# Mutational analysis of a nanobody against an archaeal PAS domain-containing protein

## The starting design

The starting design is a 121-residue nanobody (VHH) modelled against helices and neighbouring strands of a PAS domain-containing protein from Archaea. All structures and binding outcomes described here are computed rather than measured.

Target sequence: MAKQESKTQHEELIKGVYEQLKEVLEESKQAIYIYYDDTHKICNQRFASLLGYKSVEEWSAVNKPFTEAFVNDESQEILVTTYRNAMEDKIGSDIEVSWKKKTGESVRTKVIMVPISHNGELLALHFISKI

Starting nanobody: QVQLVESGGGLVQPGGSLRLSCAASGFNFRISSLTWVRQAPGKGPEWIATIYPLNLAKYADSTKGRFTISRDNAKNTLYLQMTSLKPEDTALYYCAFPRRGSFPGLGGAYRGPGTQVTVSS

Co-folded model of the target and the binder:
Amino acid sequence: MAKQESKTQHEELIKGVYEQLKEVLEESKQAIYIYYDDTHKICNQRFASLLGYKSVEEWSAVNKPFTEAFVNDESQEILVTTYRNAMEDKIGSDIEVSWKKKTGESVRTKVIMVPISHNGELLALHFISKI
Amino acid sequence: QVQLVESGGGLVQPGGSLRLSCAASGFNFRISSLTWVRQAPGKGPEWIATIYPLNLAKYADSTKGRFTISRDNAKNTLYLQMTSLKPEDTALYYCAFPRRGSFPGLGGAYRGPGTQVTVSS
């Protein structure tokens, strides 16, 4: 009972985050994603396409550990460390990340990580551009 | 205040399986690194596994392939799935939440009281 309500609260949180950021997600010329957890993540079409997914929904539906699904081994630690620092210290950062595309190919990008808050929840916008 | 409470230990035969749980509160569970540590009688603490944000997991060589760390953010609960258990896995198992600026390991962290795992025929 309570656990089902928590899942619904997470879905409502992500919907609210999408509505708050809708114009940024739709109007930015950069690829963008936001990660709450492995089953609650959003991006714009540019990011989905960058990784070879047909749609935002297809990318969001991937239900594996994020780093296993999308991040090449050499970039996993820097991404996790930078994400942790952004969340704990509210410090923006930029890094380079090598991603796994759906096809298995790699793509290297700059990632600019910007901490934000929505209804007391800490999140990070990830702005992404090819190198 | 940080609270960590482990459960799921018990007596099990060699080759058996157990799933340990760690109920957590008092910190932002979703974005934290969380660790399992064990301590056998008369020995120092031994790091077992850590799960980092974005669910990156790292394991000690002694348990790699047999133990799996995971978490459920909706339940604020950390898990350790243990399989192929051996007598040398007998220990008190703790979950740990490292203090800011410390990384998981053997000290400088909040710990729970632990749950006993005994592997014996």

Numbering is sequential along each chain and follows no antibody scheme. In the binder's CDR2 loop, Leu54 sits in a pocket formed by target Tyr35, Phe66, Leu79, Val80 and Tyr83, while binder Tyr52, Pro53 and Leu56 lie along the adjoining helix. Around this largely hydrophobic centre, binder Arg30 (CDR1), Lys58 (CDR2) and Arg100 (CDR3) pair with acidic target residues. Each candidate is made from, and compared with, the incumbent, the best design so far.

## Arginine 100 to lysine

The calculation is essentially indifferent to mutating arginine 100 to lysine, and the starting design remains the incumbent. Arginine forms salt bridges with target Glu88 and Asp89, whereas lysine retains only the bridge to Asp89. A like-charge contact between binder Lys75 and target Lys3 also disappears, which may offset the loss.

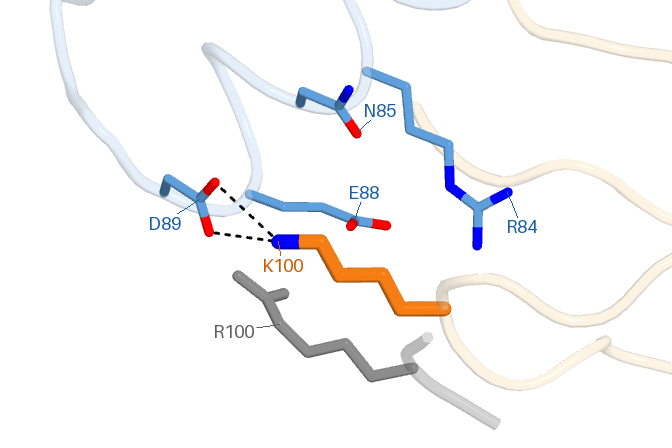
Arginine 100 to lysine, with the old side chain gray, the new one orange and target residues, including Glu88 and Asp89, blue. Here and below, any dashes link polar atoms that lie close in one sampled model; the text counts only contacts that most of the models share.

## Arginine 30 to isoleucine

Mutating arginine 30 to isoleucine is disfavored. Arginine hydrogen-bonds to the backbone of target Tyr36 and Leu122 and pairs with Glu121, which a short hydrocarbon side chain cannot do. The candidate has no reliable pose, so this explanation is an inference.

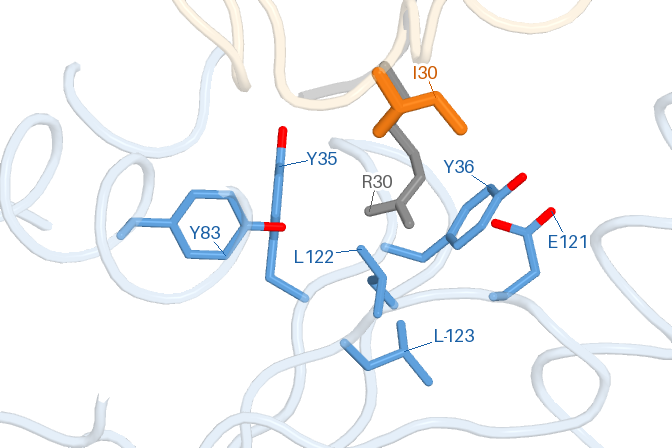
Arginine 30 to isoleucine, laid onto the earlier pose beside target Tyr36, Glu121 and Leu122.

## Leucine 56 to asparagine

The calculation disfavors leucine 56 to asparagine. Leucine rests against target Gln76 and Val80, and a polar amide probably covers this surface less well, although the candidate cannot be placed with confidence.

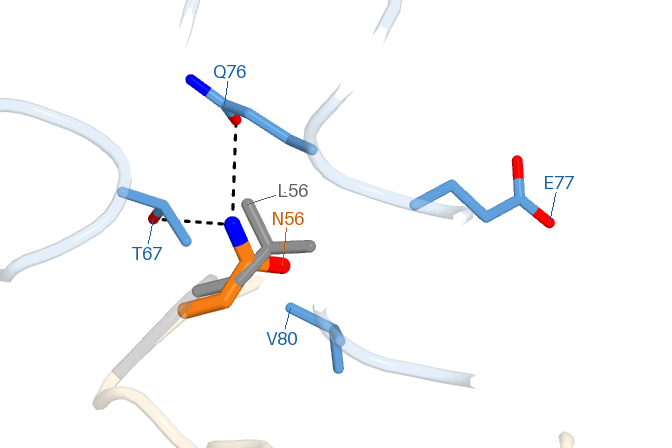
Leucine 56 to asparagine, near target Gln76 and Val80.

## Leucine 56 to arginine

Leucine 56 to arginine is also disfavored. No dependable pose emerges, but a long, charged side chain may be a poor substitute for leucine against the nonpolar target Val80.

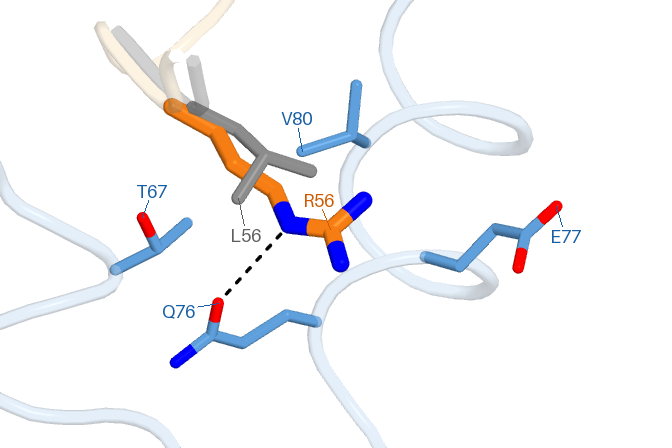
Leucine 56 to arginine, with target Gln76, Glu77 and Val80.

## Arginine 100 to serine

Changing arginine 100 to serine is disfavored by the calculation. The binding mode is uncertain, but serine lacks the reach and positive charge that plausibly suit arginine and lysine to target Glu88 and Asp89.

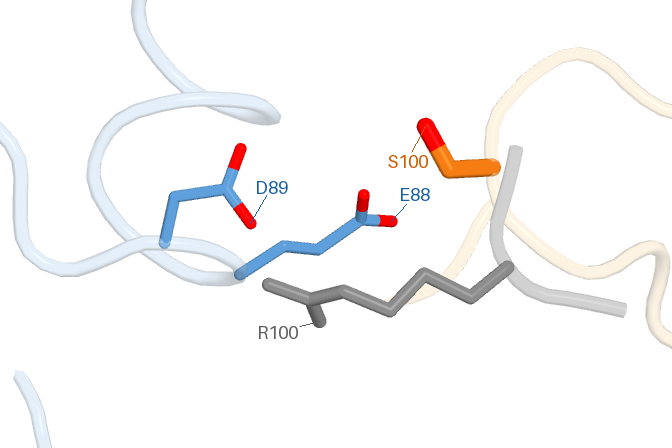
Arginine 100 to serine, beside target Glu88 and Asp89.

## Isoleucine 31 to phenylalanine and leucine 54 to phenylalanine

The candidate combining isoleucine 31 to phenylalanine with leucine 54 to phenylalanine is disfavored. In the incumbent, Ile31 contacts target Met87 and Leu54 occupies the pocket. Either ring might crowd its site, but the pose is unresolved and the effects cannot be separated.

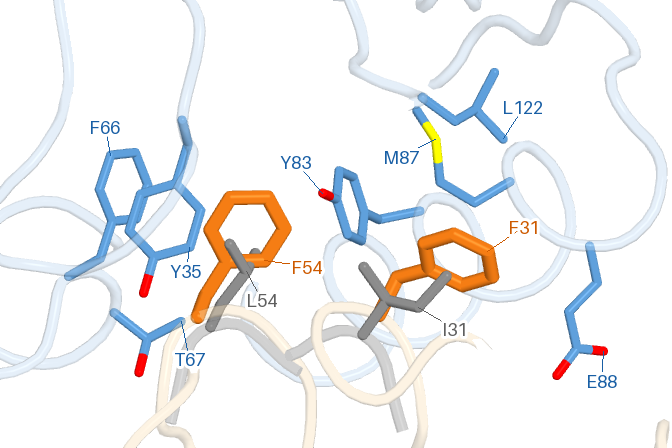
Isoleucine 31 and leucine 54, each mutated to phenylalanine, among target Tyr35, Phe66, Tyr83 and Met87.

## Leucine 54 to tyrosine

Leucine 54 to tyrosine is favored by the calculation, and this candidate becomes the incumbent. Tyrosine keeps leucine's pocket contacts, extends to target Tyr33 and Thr67, and hydrogen-bonds to Tyr33 and His126. The pocket thus appears to offer polar partners for a hydroxyl. These gains seem to outweigh the loss of binder Arg30's bond to the target Tyr36 backbone and of binder Arg100's packing against target Glu88.

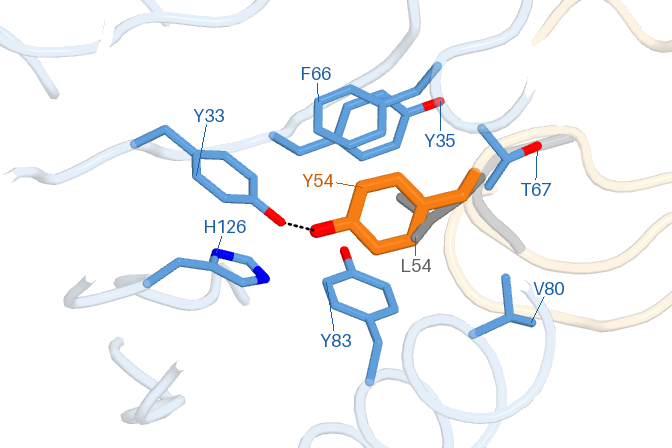
Leucine 54 to tyrosine, with target Tyr33, Tyr35, Phe66, Tyr83 and His126.

## Tyrosine 54 to asparagine

The calculation strongly disfavors tyrosine 54 to asparagine. No trustworthy pose is obtained, but asparagine is probably too small and polar to fill the pocket, and too short to reach target Tyr33 and His126.

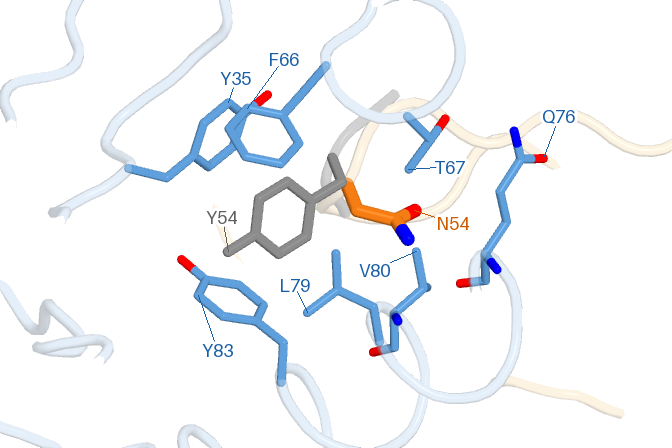
Tyrosine 54 to asparagine, laid onto the earlier pose among target Tyr35, Phe66, Leu79 and Tyr83.

## Arginine 100 to lysine, with Tyr54 present

In this background, arginine 100 to lysine is disfavored. Arginine holds a salt bridge with target Asp89, while lysine only grazes Glu88 and Asp89, suggesting that the shorter side chain does not quite span the gap here.

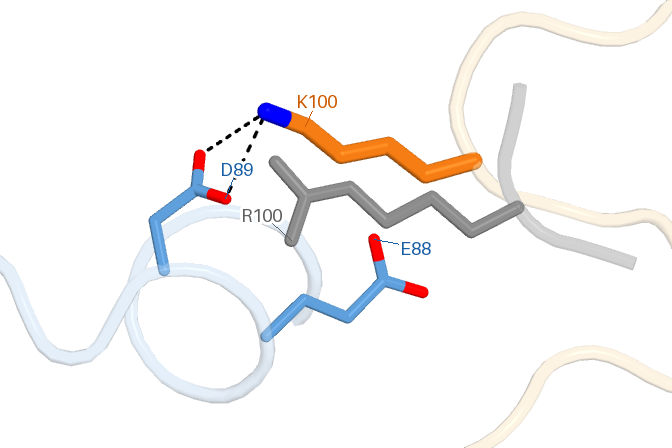
Arginine 100 to lysine, near target Glu88 and Asp89.

## Asparagine 55 to glycine

Asparagine 55 to glycine is strongly favored and joins Tyr54 in the incumbent. The asparagine, in CDR2, hydrogen-bonds to target Asp38 and lies against Asp38 and Pro65, whereas glycine makes only glancing contact. Elsewhere, binder Arg30 regains its bond to the target Tyr36 backbone, bonds to that residue's side chain and meets Asp37, although binder Tyr54 loses contact with target Val80.

Glycine's small size and backbone freedom may let the loop settle closer. Consistent with this, the new incumbent shows hydrogen bonds from the backbone of binder residues 54 and 56 to target Thr67.

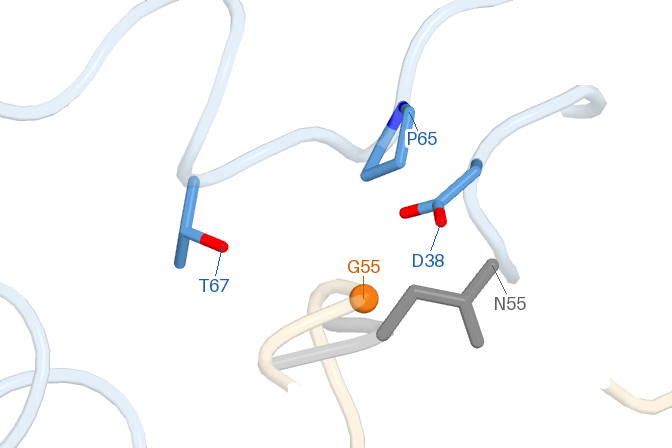
Asparagine 55 to glycine, beside target Asp38, Pro65 and Thr67.

## Tyrosine 52 to glycine and arginine 100 to proline

Together, tyrosine 52 to glycine and arginine 100 to proline are strongly disfavored. Binder Tyr52 leans on target Val80, and Arg100 only brushes target Glu88 in this incumbent; neither replacement keeps a stable contact. Hydrogen bonds from binder Arg30 to target Tyr36 and from the binder Leu56 backbone to target Thr67 are also lost. Both mutations could reshape their loops, so neither can be blamed alone.

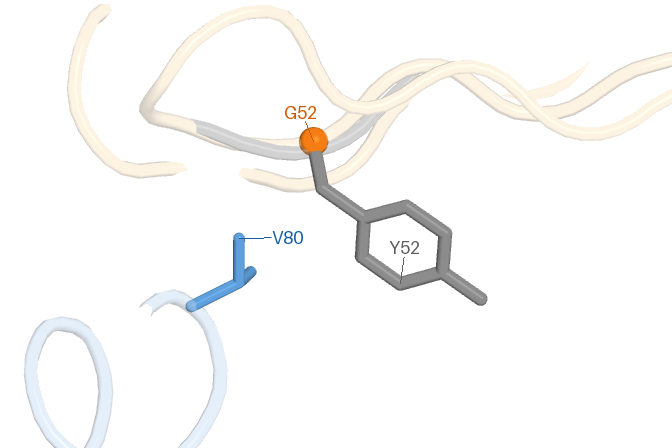
Tyrosine 52 to glycine, next to target Val80.

## Tyrosine 54 to leucine and phenylalanine 103 to glutamate

The calculation favors tyrosine 54 to leucine combined with phenylalanine 103 to glutamate, and both pass into the incumbent. Leucine gives up the hydrogen bonds to target Tyr33, Tyr35 and His126, but recovers contact with Val80 and keeps the backbone bonds to Thr67. In CDR3, Phe103 lies against target Arg84, whereas glutamate has no persistent partner.

These contacts do not readily explain the gain. Long-range attraction between the glutamate and target Arg84 is conceivable, as is a better fit for leucine beside binder Gly55, but no candidate isolates either effect.

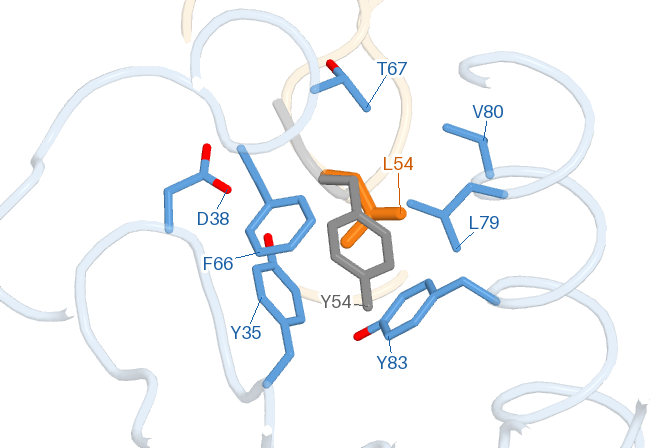
Tyrosine 54 to leucine, among target Tyr35, Phe66, Thr67, Val80 and Tyr83.

## Arginine 100 to lysine, with Gly55 and Glu103 present

Here arginine 100 to lysine is neither favored nor disfavored, and the incumbent keeps arginine. The salt bridge to target Asp89 vanishes with no lasting contact in its place, which suggests that it contributes little in this background.

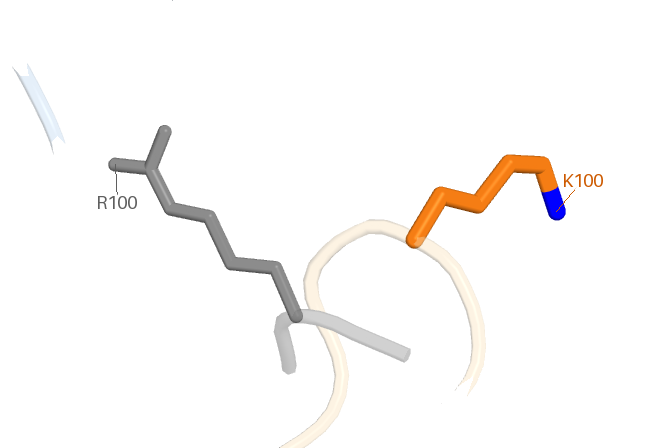
Arginine 100 to lysine, with the old binder laid onto the new pose and no target residue close enough to draw.

## Leucine 54 to phenylalanine

On its own, leucine 54 to phenylalanine is disfavored by the calculation. The ring meets the same pocket residues, and its backbone adds bonds to target Tyr35 and Phe66. However, binder Arg30 loses a hydrogen bond to target Tyr36 and its contact with Asp37, and the binder's framework Asn73 loses its bond to Asp37. The larger ring may shift the nanobody without the compensation that tyrosine's hydroxyl offers.

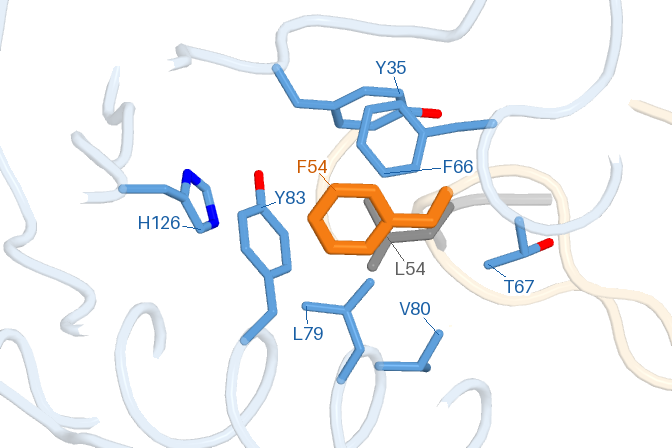
Leucine 54 to phenylalanine, with target Tyr35, Phe66, Tyr83 and His126.

## Arginine 30 to leucine

Mutating arginine 30 to leucine is strongly disfavored. Leucine still touches target Tyr36 and Asp37 but forfeits the hydrogen bonds to Tyr36 and Leu122 and the salt bridge with Glu121. Binder Leu54 also parts from target Phe66, and binder Asn73 from target Asp37, so arginine's polar network may position the wider interface.

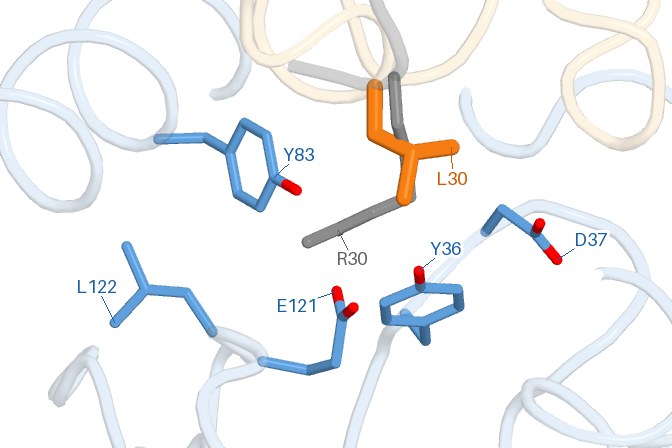
Arginine 30 to leucine, beside target Tyr36, Asp37, Glu121 and Leu122.

## Arginine 30 to methionine and leucine 56 to threonine

The calculation disfavors arginine 30 to methionine paired with leucine 56 to threonine. The nanobody adopts a different pose, in which Met30 lies on the helix at target Glu77 and Val80, while Thr56 leaves that helix to hydrogen-bond with target Tyr35 and Asp38. The new contacts apparently fail to replace the old, though the mutations' separate contributions are unknown.

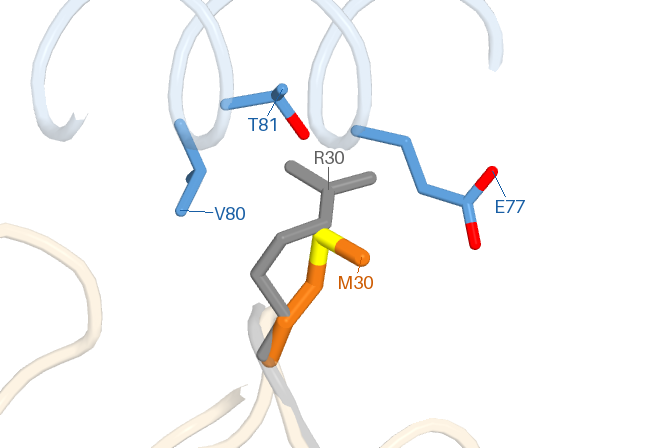
Arginine 30 to methionine, with the old binder laid onto the new pose near target Glu77, Val80 and Thr81.

## The final design and the target's preferences

The best design overall carries asparagine 55 to glycine and phenylalanine 103 to glutamate, with position 54 back at leucine. It is strongly favored over the start, and its interface is predicted with confidence.

Final nanobody: QVQLVESGGGLVQPGGSLRLSCAASGFNFRISSLTWVRQAPGKGPEWIATIYPLGLAKYADSTKGRFTISRDNAKNTLYLQMTSLKPEDTALYYCAFPRRGSEPGLGGAYRGPGTQVTVSS

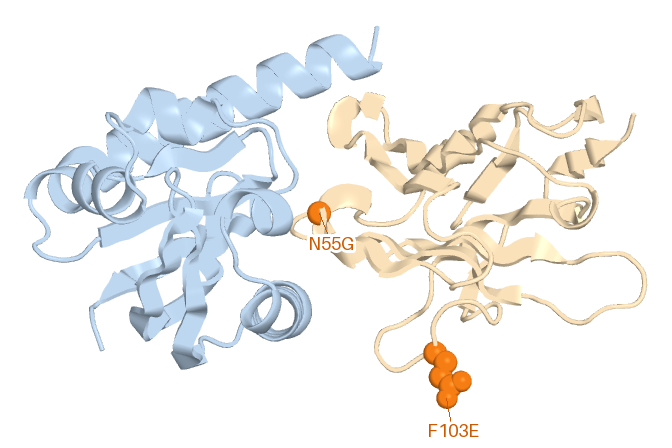
The final complex, with the target pale blue, the binder pale orange and the mutations at positions 55 and 103 as orange spheres.

The predictions favor a binder anchored by positions 30 and 54. Position 30 calls for arginine, which engages target Glu121 and the nearby strand backbone. Position 54 suits leucine, or a tyrosine that reaches target Tyr33 and His126, and glycine beside it at 55 is much preferred to asparagine. Binder Ile31, Tyr52, Pro53 and Leu56 cover the target helix, with Lys58 pairing with target Glu77, although only Leu56 among these is tested alone. Arginine is the safest choice at 100, where lysine is tolerated in some backgrounds, and the separate value of Glu103 remains uncertain.

The predictions argue against nonpolar replacements at 30, asparagine or phenylalanine at 54, polar or charged residues at 56, serine at 100, and the combination of glycine at 52 with proline at 100.